A tyrosine on a loop, just ahead of a short helix rich in glutamate, was the landmark of this site on 7,8-dihydroneopterin aldolase, a folate-pathway enzyme, from Balneolaceae. The binder was a 68-residue helical miniprotein. All structures and binding changes described here were computed, and none was observed experimentally.

Target sequence: METLTLKSIRLKGYHGYYEEEREQGNDFEVDIIFSADLRKAGETDQLEDTIDYQEVLAIIKKVMNGPSLNLIETLAKRIGDQLFEQFSAVSSLKVSVRKLQPPLDVETAYSEITMRWQR

Starting binder: NNERRRAIEKAIRRTRIIIMILERGLRRIDAMPPGEANSPAARAKRARIRAKIAELEAILRYLQSLLQ

Predicted structure:
Amino acid sequence: METLTLKSIRLKGYHGYYEEEREQGNDFEVDIIFSADLRKAGETDQLEDTIDYQEVLAIIKKVMNGPSLNLIETLAKRIGDQLFEQFSAVSSLKVSVRKLQPPLDVETAYSEITMRWQR
Amino acid sequence: NNERRRAIEKAIRRTRIIIMILERGLRRIDAMPPGEANSPAARAKRARIRAKIAELEAILRYLQSLLQ
Repeated sequence: METLTLKSIRLKGYHGYYEEEREQGNDFEVDIIFSADLRKAGETDQLEDTIDYQEVLAIIKKVMNGPSLNLIETLAKRIGDQLFEQFSAVSSLKVSVRKLQPPLDVETAYSEITMRWQR
Repeated sequence: NNERRRAIEKAIRRTRIIIMILERGLRRIDAMPPGEANSPAARAKRARIRAKIAELEAILRYLQSLLQ
């Protein structure tokens, strides 16, 4: 079982708990880690034998550019649910969503949720 | 009583966070290129944000007075 990672995908999104926050938008990072059998792709050098990360990014963009949500847990769950449904050959999936510079009364680099899917 | 005090303290924390978000909005305007940052639209937006901060600061002072 190999892992394929898309790490630190940067997007702006209009998500947050406070209305003023949603109006301004926040910067987010998304990590995706797939566990799948990818040895054949390494032998064939063919795109159809691997996970097409353009399709992965399309799902992430659809959620992140969609209607405002309050919680990063909700963002991660929607991304992970759609990815896990789309890529049925994947044995497990890990999704992390980071909200950068969250509006807290103590300086905080980010808040992060990590969620896991397993077959 | 303790329930009332906790409610006032929660309102104070929420008010401070909203002020902080609005101040971030002002910093984002100031970080724009000078022509854009000094446009009539940007000046109007700063004025609206500052007015809302002033209103919230008055609310904050009132809430704090209730804990004395």

The binder's first helix laid Ile17, Ile18 and Ile21 against that tyrosine, the target's Tyr18, and Met20 against the target's loop from Pro103 to Asp105. Each candidate was compared with the best design so far, called the reference. Swaps always name binder residues.

The first candidate was Ile18Ala + Gly25Ala + Lys45Arg. Ile18 had rested on target Tyr18 and Glu20, Gly25 had grazed target Gln24, and Lys45 had no lasting contact. Predicted affinity was higher, and this became the reference. Ala18 kept only the Glu20 contact, Ala25 packed on Gln24, and Arg45 hydrogen-bonded to Gln24, though near the like charge of target Lys12. Binder Arg14 gained a salt bridge to Glu20, perhaps given room by the smaller alanine, but no single swap could be credited.

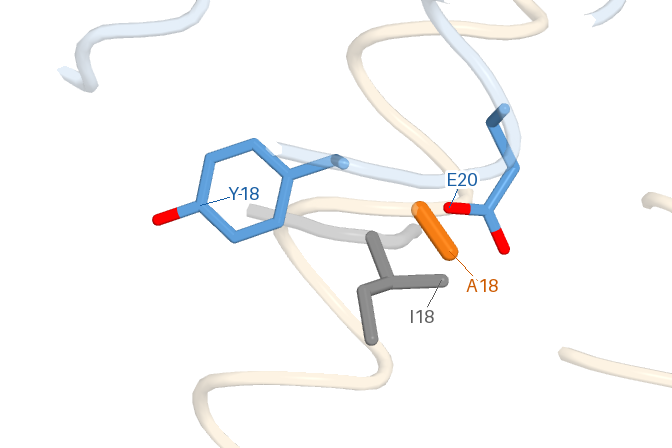
Ile18Ala beside target Tyr18 and Glu20, with the old side chain gray, the new one orange and target residues blue. Each close-up shows one of several predicted models, with close polar atoms joined by dashes; the text goes by what most predictions agree on, which may be fewer bonds.

Arg14Lys altered the residue that lay on target Tyr18 and paired with Glu20. The candidate underperformed in silico. Lysine kept the charge but held neither contact, suggesting that arginine's reach and flat guanidinium group mattered.

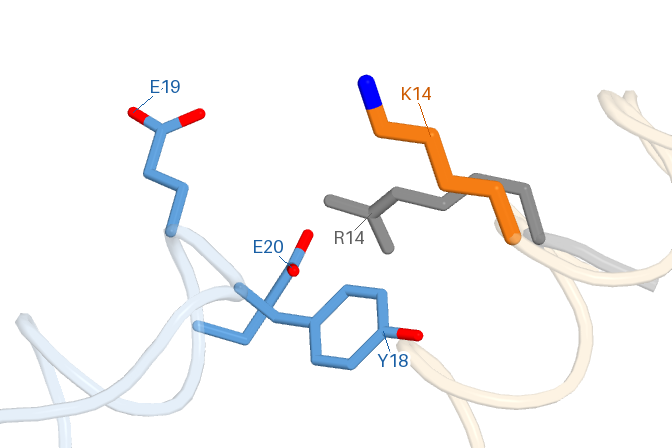
Arg14Lys with target Tyr18, Glu19 and Glu20.

In Ala18Lys + Leu22Val + Arg28Lys, the outgoing alanine had touched target Glu20 and the leucine Gln24, while the arginine had bonded to target Asp27 and the backbone of Gly25 and Leu100. Predicted affinity decreased. Lys18 formed a salt bridge with Glu20 as binder Arg14 lost its own, Val22 shifted to Glu20, and Lys28 kept only Asp27. The new charge pairing apparently did not repay the losses.

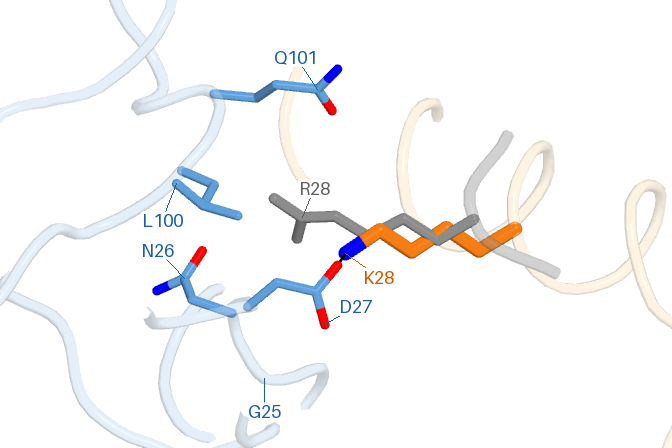
Arg28Lys with target Gly25, Asp27 and Leu100.

Arg24Gln replaced a hydrogen-bond donor to the backbone of target Gln101. Predicted affinity was essentially unchanged, and the reference stayed. Glutamine preserved the bond and packed against Gln101, so a positive charge seemed dispensable here.

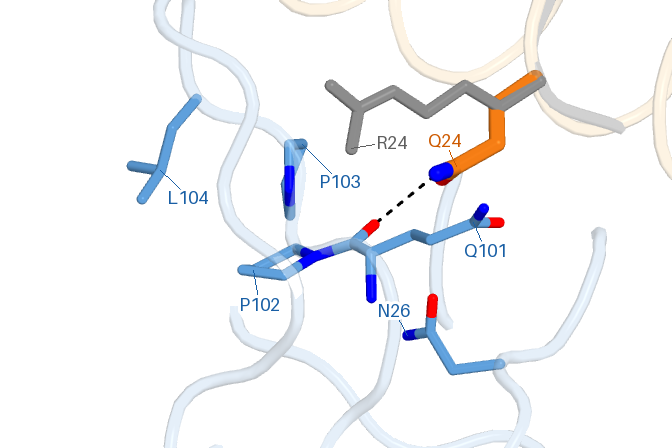
Arg24Gln near target Asn26 and Gln101.

Met20Tyr + Ile21His + Arg28His changed the methionine on the target's Pro103 loop, the isoleucine nestled among target Tyr18, Glu20, Glu21 and Pro103, and the arginine paired with target Asp27. Predicted affinity was far lower. No reliable binding arrangement emerged, so new contacts could not be read. Rigid rings may have fitted poorly where aliphatic chains had packed.

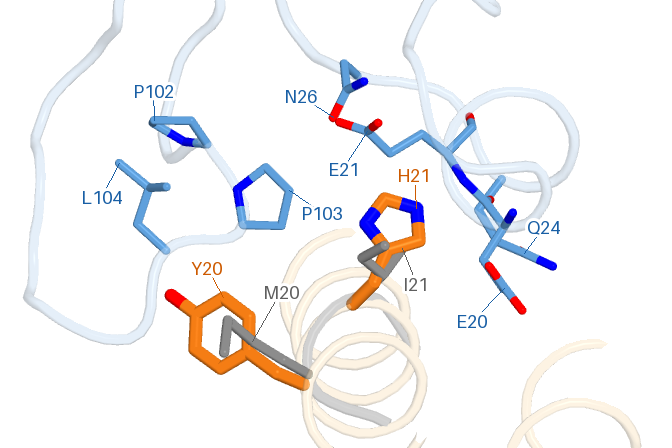
Ile21His + Met20Tyr laid onto the reference's pose, near target Glu20, Glu21, Pro103 and Leu104.

Leu22Tyr exchanged a leucine that leaned on target Gln24. This swap was expected to enhance affinity and was carried forward. Tyrosine spanned target Glu20 and Gln24 and hydrogen-bonded to Glu23. A ring tipped with a hydroxyl plausibly suited this acidic helix, covering side-chain carbons while offering a donor to a carboxylate.

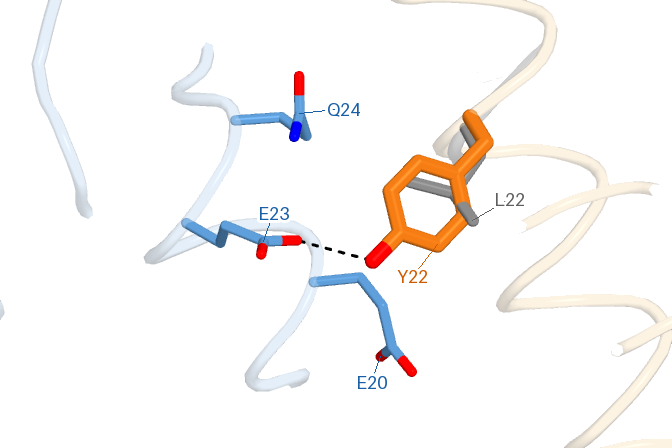
Leu22Tyr against target Glu20, Glu23 and Gln24.

Next came Arg14Tyr + Ala18Arg + Arg28Gln. Arg14 had engaged target Tyr18 and Glu20, Ala18 had touched Glu20, and Arg28 had held target Asp27 and the Gly25 backbone. Predicted affinity fell sharply. Tyr14 still packed on target Tyr18 and Arg18 took over the Glu20 salt bridge, but Gln28 only brushed Asp27. Either the relocated bridge was a poor substitute or the loss at position 28 outweighed it; the candidate could not separate these.

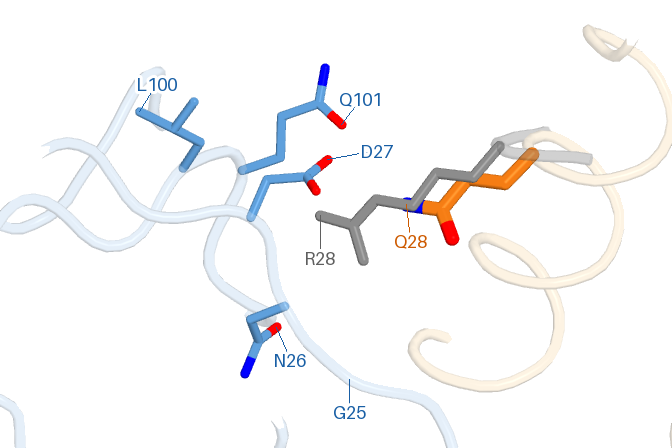
Arg28Gln with target Gly25, Asn26 and Asp27.

Tyr22Trp enlarged the ring that covered target Glu20 and Gln24 and bonded to Glu23. The candidate underperformed badly in silico. Tryptophan kept the packing but lost the hydrogen bond, and binder Ile21, Ala25 and Arg28 lost contact with target Glu21, Gln24 and Asp27, respectively. Its bulk probably disturbed the seating of the helix.

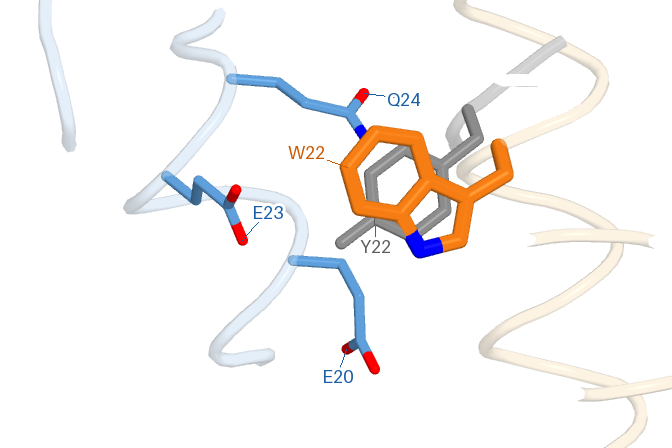
Tyr22Trp against target Glu20, Glu23 and Gln24.

Arg24Lys changed an arginine that by then bonded to target Asn26 and the Gln101 backbone. Predicted affinity increased, making this the reference. Lysine kept those bonds, added the backbone of target Leu100 and packed on Gln101, while binder Arg28 reached the backbone of target Gln24. The compact ammonium group likely fitted this cluster of acceptors better than guanidinium had.

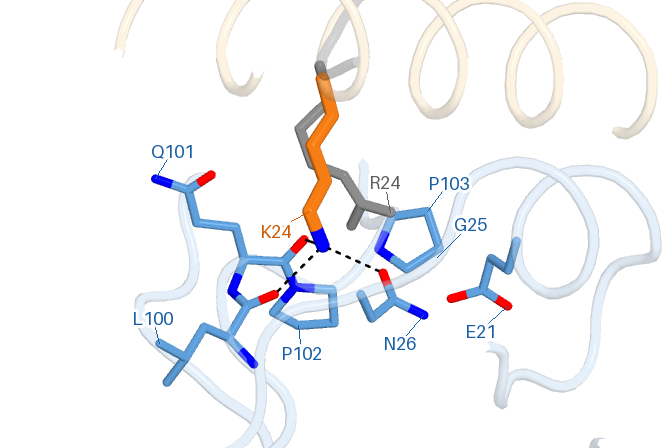
Arg24Lys among target Asn26, Leu100 and Gln101.

Ile17Met replaced an isoleucine resting on target Tyr18. The swap was expected to reduce affinity greatly. Methionine still touched Tyr18 and also reached target Pro103, so the contacts did not explain the result. Giving up a rigid, branched side chain for a flexible one was a possible cost.

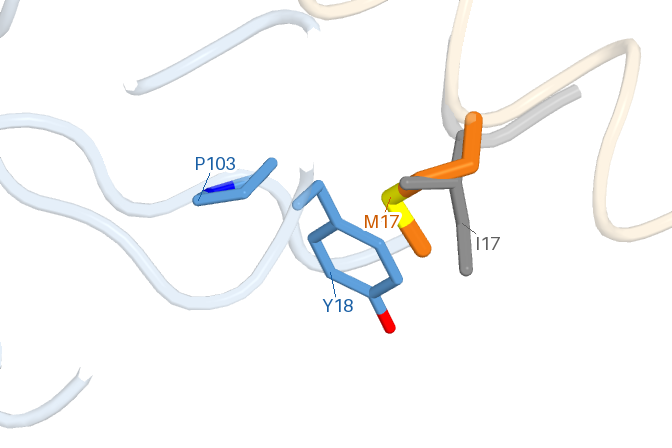
Ile17Met with target Tyr18 and Pro103.

Tyr22Leu + Ala25Gly + Arg45Lys restored starting residues at positions that all contacted target Gln24, the tyrosine also holding Glu20 and Glu23. Predicted affinity was much lower. Leu22 retained only Gln24, which Gly25 and Lys45 scarcely reached. This agreed with the earlier gain from tyrosine, although the separate worth of Ala25 and Arg45 remained unknown.

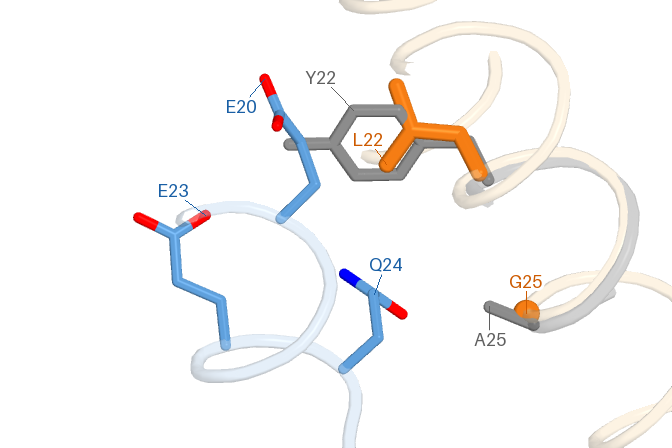
Tyr22Leu + Ala25Gly facing target Glu20, Glu23 and Gln24.

Ala18Leu enlarged the small residue against target Glu20. Predicted affinity dropped steeply. Leucine packed on Glu20 too, but the salt bridge from binder Arg14 disappeared. That bridge had also been absent with isoleucine or lysine at position 18, suggesting that larger side chains obstructed it.

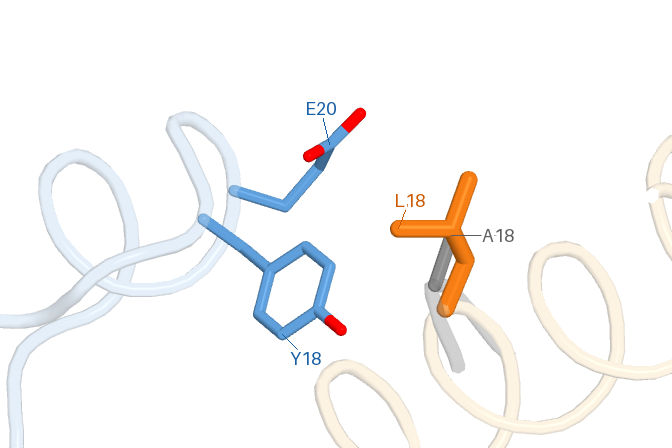
Ala18Leu beside target Tyr18 and Glu20.

In Met20Gln + Arg27Tyr + Ile49Leu, the methionine had packed on target Leu104 and Asp105, whereas the arginine and isoleucine had only skimmed target Gln101 and Gln24, respectively. The combination was expected to reduce affinity substantially. Gln20 touched target Pro103 instead, Tyr27 found no steady partner, and Leu49 stayed marginal. Lost nonpolar packing at position 20 was the likeliest cause, though it was not tested alone.

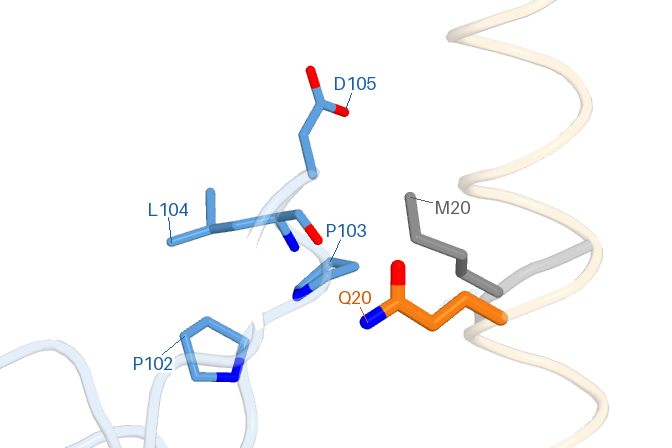
Met20Gln along target Pro103, Leu104 and Asp105.

Arg28Leu removed an arginine that paired with target Asp27, lay on Asn26 and bonded to the backbone of Gln24 and Gly25. Predicted affinity was lower. Leucine made only glancing contact with target Asp27 and Gln101. Lacking charge and side-chain donors, it presumably had little to offer this polar patch.

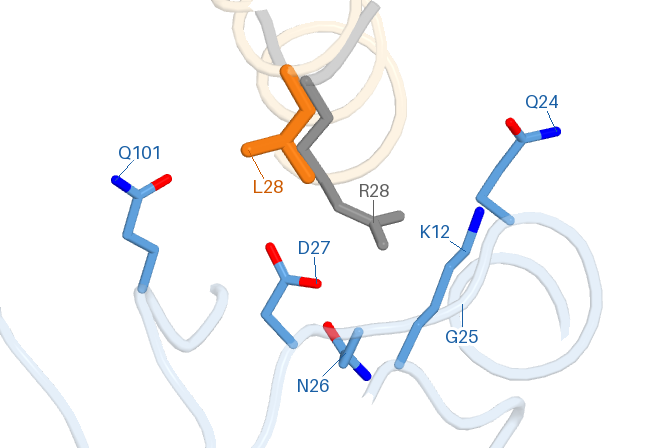
Arg28Leu with target Gln24, Gly25, Asn26 and Asp27.

Ile21Arg + Ala25Gln + Arg27Tyr altered the isoleucine between target Tyr18, Glu20, Glu21 and Pro103, the alanine on target Gln24, and the arginine at the fringe of target Gln101. In silico it underperformed by a wide margin, and no dependable placement was found. Despite the nearby glutamates, arginine may have been too long and polar for the isoleucine's niche, and glutamine may have crowded Gln24.

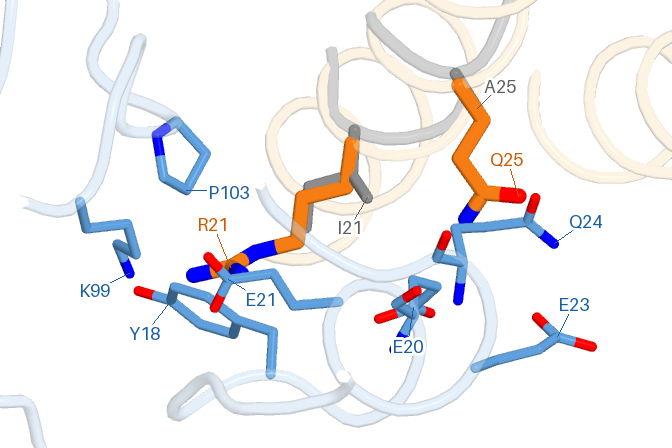
Ile21Arg + Ala25Gln laid onto the reference's pose, near target Tyr18, Glu20, Glu21, Gln24 and Pro103.

Ile21Arg + Arg28Thr + Arg45His changed that same isoleucine along with the arginines bonded to target Asp27 and Gln24. Predicted affinity decreased drastically, again without a trustworthy pose. Every candidate that replaced Ile21 had ended this way, which pointed to its importance, but each had carried other swaps.

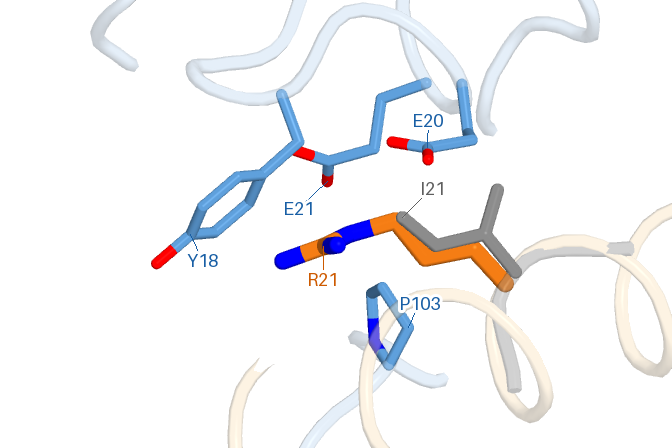
Ile21Arg among target Tyr18, Glu20, Glu21 and Pro103.

The best design overall carried Ile18Ala + Leu22Tyr + Arg24Lys + Gly25Ala + Lys45Arg. Its predicted affinity was far higher than the starting binder's, and its interface was modelled with confidence.

Final binder: NNERRRAIEKAIRRTRIAIMIYEKALRRIDAMPPGEANSPAARARRARIRAKIAELEAILRYLQSLLQ

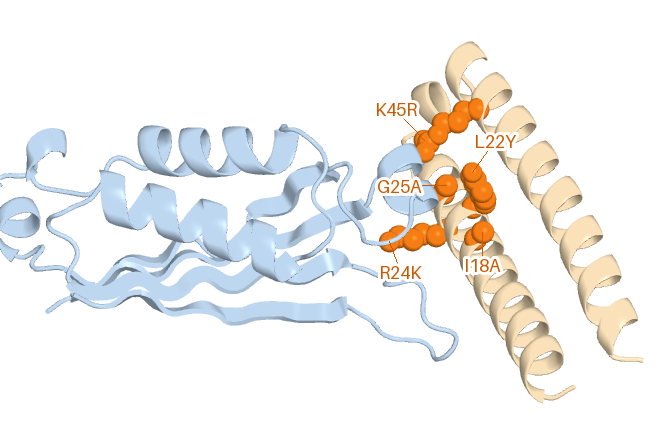
The final complex, with the target pale blue, the binder pale orange and side chains that differ from the start shown as orange spheres.

The predictions favored a binder with aliphatic packing on the target's Tyr18 and Pro103 loop, from Ile17 and probably Ile21 and Met20, surrounded by well-placed polar groups. They favored Arg14 for target Glu20, with a small Ala18 beside it; Tyr22 for target Glu23; Lys24 for target Asn26 and the Leu100 and Gln101 backbone; and Arg28 for target Asp27 and the adjoining backbone. Ala25 and Arg45 on target Gln24 were supported only in combination.

They disfavored bulk at binder position 18, tryptophan at 22, methionine at 17, loss of arginine at 14 or 28 and, less certainly, polar replacements at 20 and 21. Although the site was acidic, positive charge alone was a poor guide: the predictions preferred arginine at 14 and lysine at 24, apparently according to which shape fitted the target's local groups.